Editing a nanobody against Toxoplasma gondii putative replication factor C subunit 4

The target was putative replication factor C subunit 4 from Toxoplasma gondii, possibly a single domain of it: MRIWISLSLQVCDNPPPEAVRSMLMECLAGKWREAHDIAAELLRRGYTPMDVVLTTRSVLSRFENECKEHILLEYLKYVGLAHMTMSAGLSTPLQLDKMLANLCRVSLVLPA

The starting nanobody, numbered sequentially along its chain, was: EVQLVESGGGLVQAGGSLRLSCVASGINISDNFMAWYRQPPGNERDWVATIFLDNPSYADSVKGRFTVSRDNAKNTLYLQMNSLEPEDTATYYCWDNQADIWGQGTLVTVSS

Every structure and every effect on binding described here came from computation, with an interface score standing in for experiment.

Mutant 1 carried F52L and D100I. In CDR2, Phe52 had rested on the target's Arg105, Leu108 and Val109, while Asp100 in CDR3 formed a salt bridge with target Lys98. The result was a large predicted loss, with no reliable placement of the binder. Giving up a ring, a charge pair or both may have been responsible.

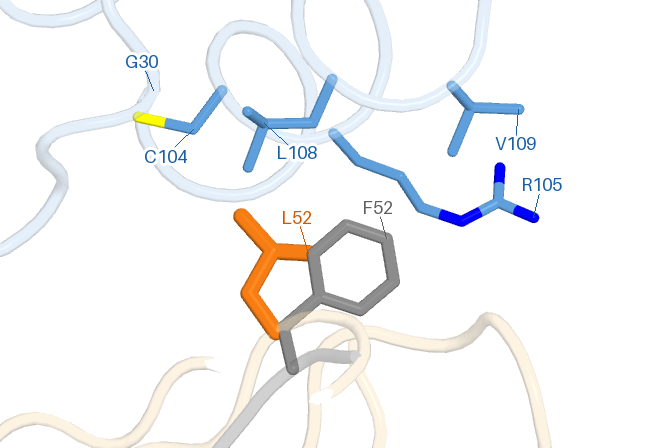
F52L near target Arg105, Leu108 and Val109, with the old side chain gray, the new one orange and target residues blue. The close-ups each come from a single predicted structure, whose polar contacts are dashed; a bond that most other predictions lack is treated as absent in the text.

Mutant 2 combined F33V and N97H. Phe33 in CDR1 had lain against target Trp32 and Ala101; Asn97 in CDR3 touched that same alanine and hydrogen-bonded to target Arg105. This pair ranked far worse and gave no convincing complex. Valine may have been too small to fill the ring's place, though the histidine could also have contributed.

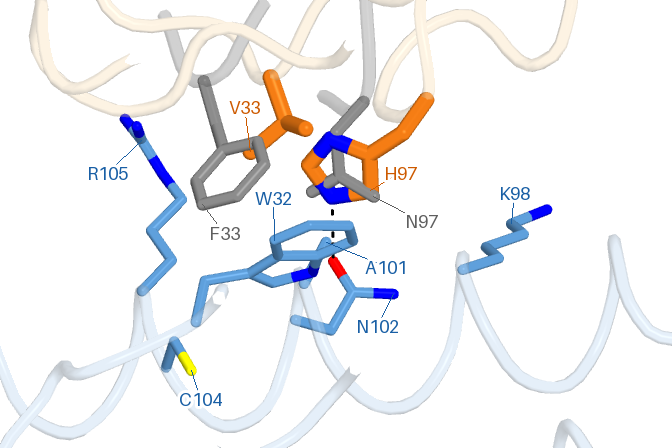
N97H and F33V amid target Trp32, Ala101 and Arg105.

Mutant 3 brought F52I, Y58F and N97S. The binder's Phe52 and Asn97 had both contacted target Arg105, and Tyr58 in CDR2 only grazed target Arg33. It was inferior by the score. Of the ring's former partners, Ile52 kept only Leu108, and Ser97 merely brushed target Asn102 and Arg105. New hydrogen bonds, from the Phe58 backbone to Arg33 and from binder Gln98 to Arg105, apparently did not repay the lost packing.

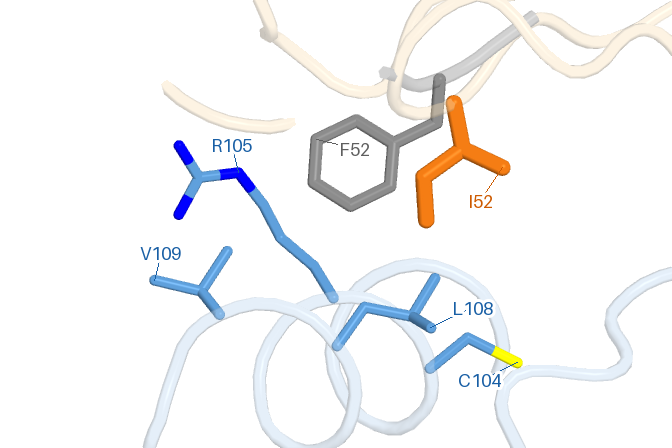
F52I beside target Arg105, Leu108 and Val109.

Mutant 4 paired F33D with N97H, replacing the two binder residues that shared target Ala101. It was predicted to diminish binding sharply, and no dependable pose emerged. A carboxylate would be poorly suited to the nonpolar surface of target Trp32 and Ala101, but with His97 present again, the blame could not be divided.

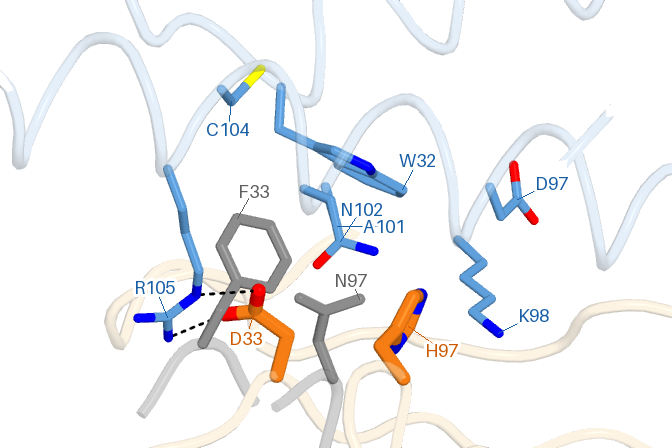
N97H and F33D near target Trp32, Asp97, Ala101 and Arg105.

Mutant 5 changed CDR3 with Q98I and A99R. Gln98 had leaned on target Arg105, and Ala99 had no lasting partner. The design ranked worse. Ile98 still lay against Arg105 and Arg99 found nothing steady to touch, so the contacts did not explain the decline.

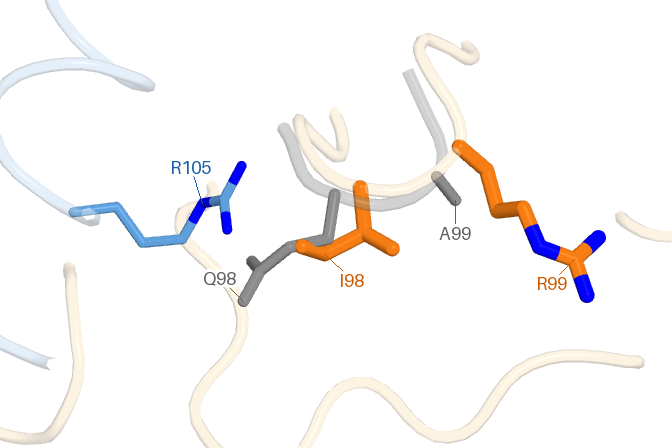
Q98I and A99R with target Arg105.

Mutant 6 made F33Q, F52L and Y58R. The two phenylalanines had covered target Trp32 and Ala101 and the patch around target Leu108, while Tyr58 skimmed target Arg33. A large predicted loss followed, leaving the binder's position uncertain. Removing both rings probably cost much packing, and Arg58 may have added repulsion from Arg33.

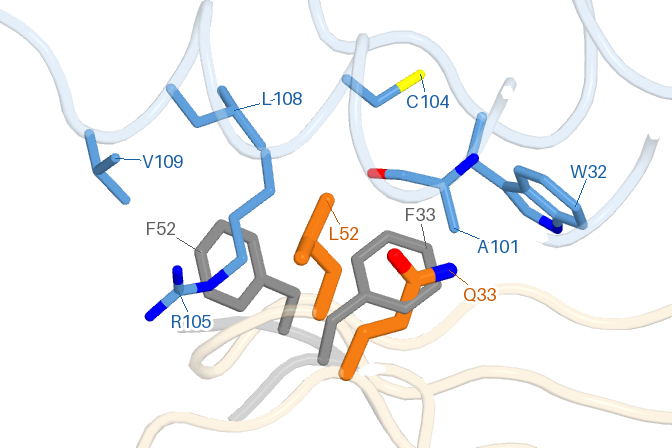
F52L and F33Q near target Trp32, Ala101, Arg105 and Leu108.

Mutant 7 introduced S57G, N97A and D100E. Ser57 in CDR2 had lightly touched target Trp32 and Arg33; the binder's Asn97 bonded to target Arg105, and its Asp100 paired with target Lys98. By the score, this version was inferior. Glu100 preserved the salt bridge, and binder Gln98 gained a hydrogen bond to target Asn102. However, Gly57 lost touch and Ala97 scarcely reached target Ala101 and Asn102, suggesting that the smaller side chains left gaps.

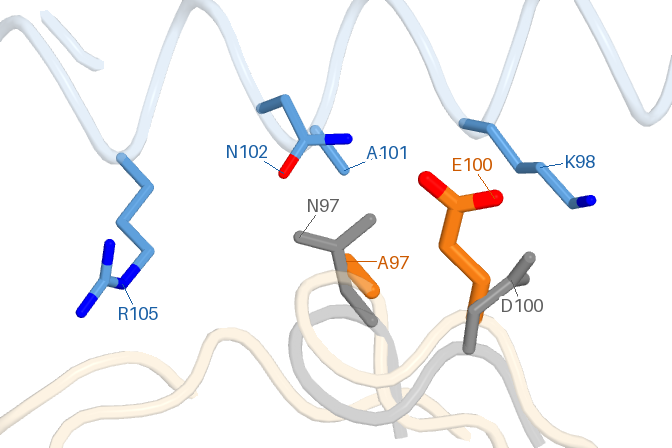
N97A and D100E alongside target Lys98, Ala101, Asn102 and Arg105.

Mutant 8 joined F33N to L53F. Phe33 had sat on target Trp32 and Ala101, and Leu53 in CDR2 just reached target Leu108. It ranked much worse, without a credible pose. A short amide was probably a poor substitute for the ring at 33, though crowding at 53 was also possible.

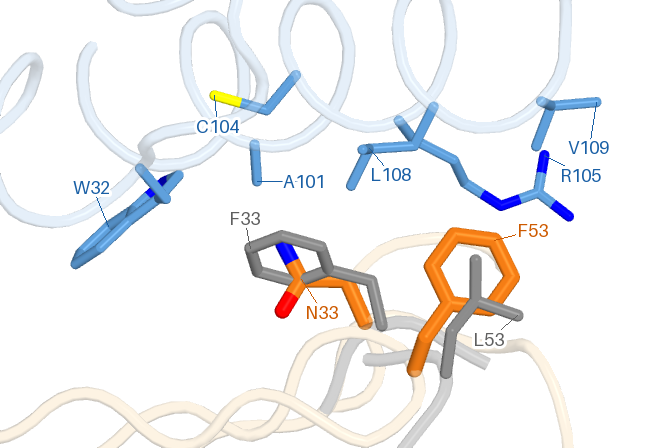
F33N and L53F near target Trp32, Ala101 and Leu108.

Mutant 9 contained S57D, W95Q and D100Q. Binder Ser57 had grazed target Trp32 and Arg33, while Trp95 and Asp100 in CDR3 held target Lys98 between them. The edits were predicted to diminish binding greatly, and the complex could not be modelled with confidence. A lysine offers a greasy stem and a charged tip, and this mutant plausibly lost its match for both.

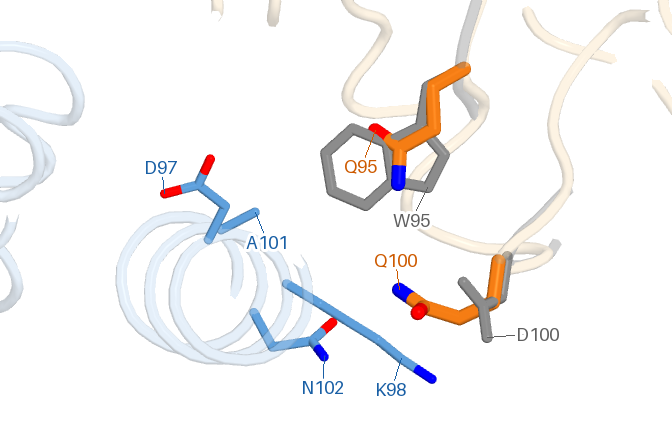
W95Q and D100Q near target Asp97 and Lys98, with the variant laid onto the earlier design's pose.

Mutant 10 used F33I, W95R and N97Q. The binder's Phe33 and Asn97 had flanked target Ala101, and its Trp95 lay along target Lys98. It proved far inferior by the score, with no trustworthy pose. Arg95 would have brought positive charge toward a lysine, one possible penalty alongside the loss of two aromatic rings.

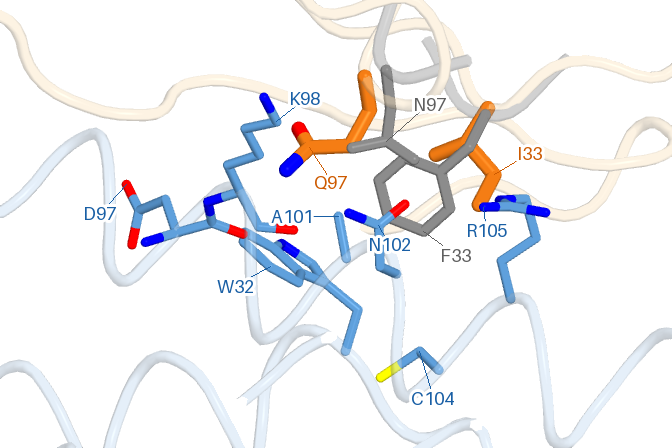
N97Q and F33I near target Trp32, Ala101 and Arg105, with the variant overlaid on the earlier design's pose.

Mutant 11 applied F33L and D100W, at the binder's contact with target Trp32 and Ala101 and at its salt bridge to target Lys98. The predicted loss was large, and the pose was unresolved. Both replacements were hydrophobic, but leucine lacks a flat face and tryptophan a negative charge; either could have mattered.

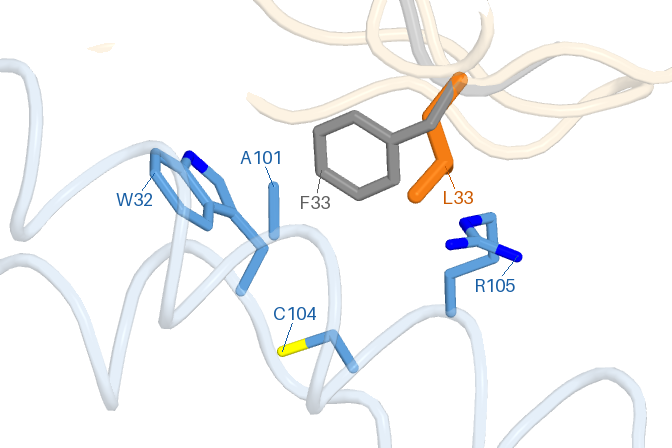
F33L near target Trp32 and Ala101, with the variant placed on the earlier design's pose.

Mutant 12 coupled S57K with Q98S. Binder Ser57 had skirted target Trp32 and Arg33, and binder Gln98 rested on target Arg105. This one ranked far worse and had no reliable binding mode. Lys57 may have been repelled by Arg33, while Ser98 may have been too short to reach Arg105.

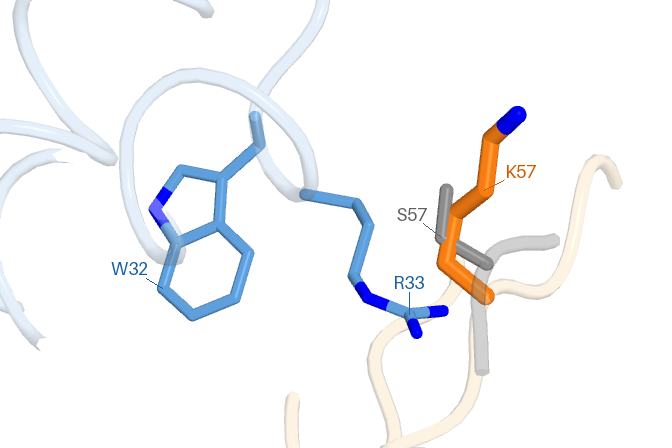
S57K next to target Trp32 and Arg33.

Mutant 13 altered CDR2 with T50L, F52Y and Y58L. Thr50 had both touched and hydrogen-bonded to target Trp32, Phe52 covered the patch around target Leu108, and Tyr58 brushed target Arg33. It was predicted to diminish binding severely, and no firm pose was found. Leucine could not supply the threonine's hydrogen bond, and the hydroxyl of Tyr52 may have sat badly on a largely nonpolar patch.

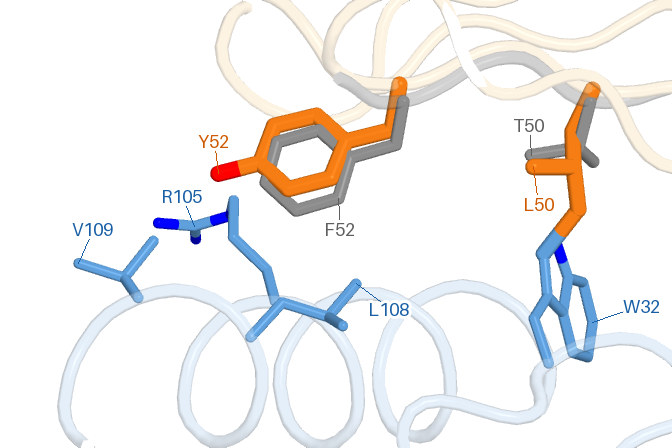
F52Y and T50L with target Trp32, Arg105, Leu108 and Val109.

Mutant 14 had F52H, N97G and D100Y. Binder Phe52 and Asn97 had engaged target Arg105 and its neighbors, and binder Asp100 paired with target Lys98. The score judged it far inferior, and its placement was doubtful. A more polar ring, a missing side chain and a lost charge were all plausible causes.

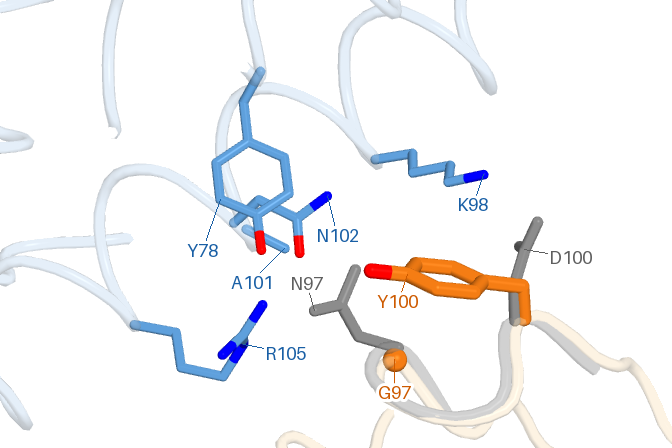
D100Y and N97G near target Lys98, Ala101 and Arg105, with the variant superposed on the earlier design's pose.

Mutant 15 combined F33Q and L53W, where the binder had pressed on target Trp32 and Ala101 and lightly met target Leu108. It brought a large predicted loss and no convincing pose. Extra bulk at 53 did not rescue a design lacking Phe33, and may have hindered it. The starting sequence was still the running best.

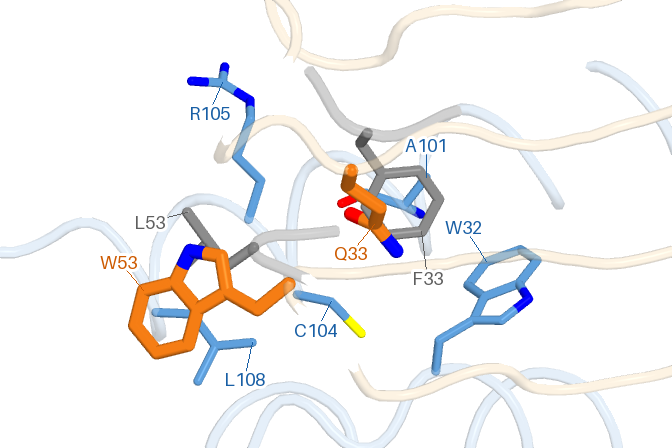
F33Q and L53W near target Trp32, Ala101 and Leu108.

Mutant 16 carried S57D, N97L and A99Y. Binder Ser57 had only grazed target Trp32 and Arg33, Asn97 had touched target Ala101 and bonded to target Arg105, and Ala99 had no steady partner. The outcome was a large predicted gain, and all three edits entered the running best. Leu97 gave up the hydrogen bond but nestled against target Lys98, Ala101 and Asn102, while Asp57 settled against Trp32 and Arg33. Tyr99 made no lasting contact. Fuller packing and an acid near an arginine were likely contributors, though no edit was isolated, and S57D had also appeared in mutant 9.

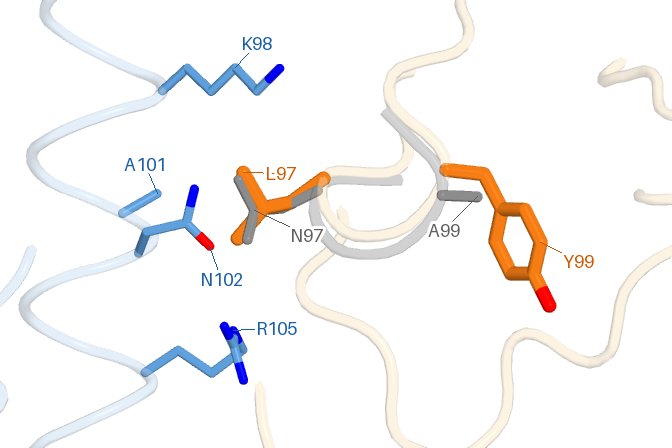
N97L and A99Y with target Lys98, Ala101, Asn102 and Arg105.

Mutant 17 added T50L and L97S to the running best. Binder Thr50 had bonded to target Trp32, and binder Leu97 filled the space by target Lys98, Ala101 and Asn102. It ranked far worse, with no dependable pose. Serine probably left that space underfilled, although the change at 50 might have been enough on its own.

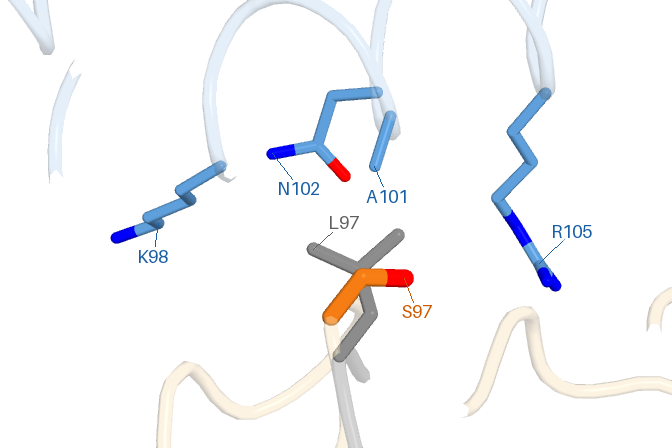
L97S among target Lys98, Ala101, Asn102 and Arg105.

Mutant 18 paired T50L with Y58D, at the binder's hydrogen bond to target Trp32 and its glancing contact with target Arg33. It was much inferior to the running best by the score. Leu50 still touched Trp32 but made no hydrogen bond, and binder Asp57 slipped off that ring. Asp57 and Asp58 both formed salt bridges with Arg33, the Asp58 backbone bonded to it, and binder Lys63 no longer lay close to its like charge. These favorable changes apparently could not offset a poorer fit around Trp32.

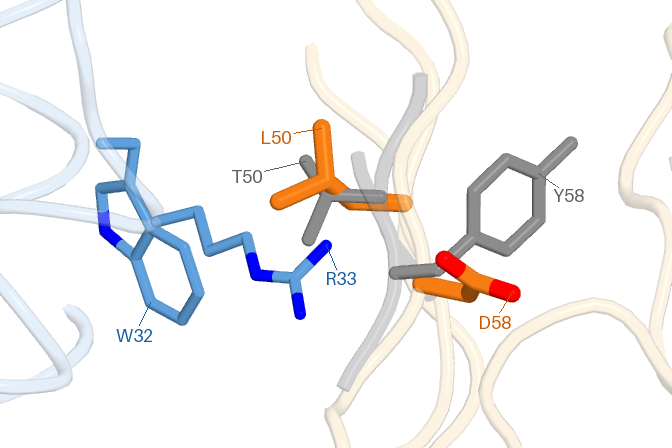
T50L and Y58D beside target Trp32 and Arg33.

Mutant 19 made N32D in CDR1 and N55R in CDR2, neither asparagine having had a steady target contact. The pair was predicted to boost binding and was kept. Asp32 remained without a partner and Arg55 only brushed target Leu108, so the contacts offered little explanation.

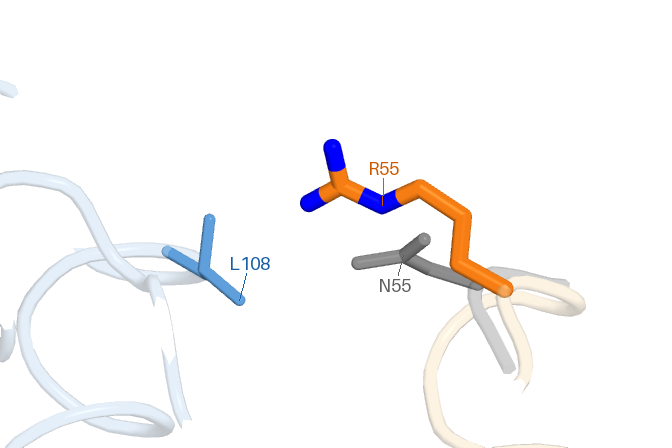
N55R near target Leu108.

Mutant 19 was the overall best. With N32D, N55R, S57D, N97L and A99Y, it ranked far better than the start and had a confidently predicted interface.

Its sequence was: EVQLVESGGGLVQAGGSLRLSCVASGINISDDFMAWYRQPPGNERDWVATIFLDRPDYADSVKGRFTVSRDNAKNTLYLQMNSLEPEDTATYYCWDLQYDIWGQGTLVTVSS

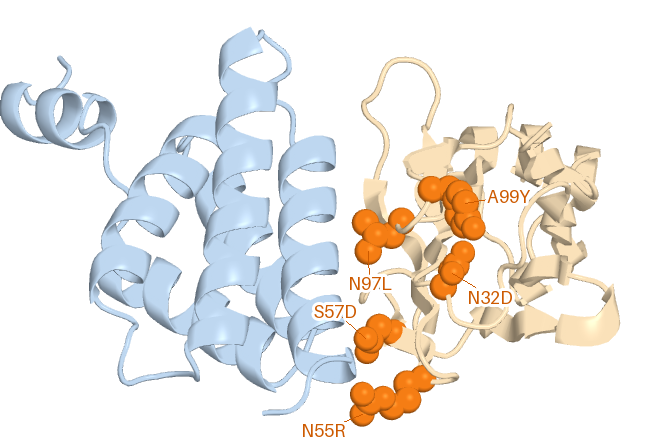
The whole final complex, with the target pale blue, the binder pale orange and the side chains that differ from the start as orange spheres.

On this helical face of the target, the predictions favored aromatic packing supported by well-placed polar groups. They favored the binder's Phe33 on target Trp32 and Ala101, its Phe52 on target Arg105, Leu108 and Val109, and its small, hydrogen-bonding Thr50 at Trp32. Target Lys98 appeared to want the ring of binder Trp95 together with an acid at 100. The best design also placed a hydrophobic leucine at 97 beside Ala101, an aspartate at 57 near target Arg33, Leu53 on Leu108 and Gln98 on Arg105.

The unedited framework carried the rest. Binder Tyr37, Arg45 and Trp102 surrounded target Leu94, with Tyr37 bonding to target Asp97. Binder Trp47 lay on target Trp32, Arg33 and His36, and binder Asp60 paired with Arg33.

The predictions disfavored designs that replaced the binder's rings at 33, 52 or 95, shrank residue 97, removed the charge at 100, put leucine at 50, or introduced positive charge at 57 or 58. Since edits always came in groups, these preferences remained inferences about single positions.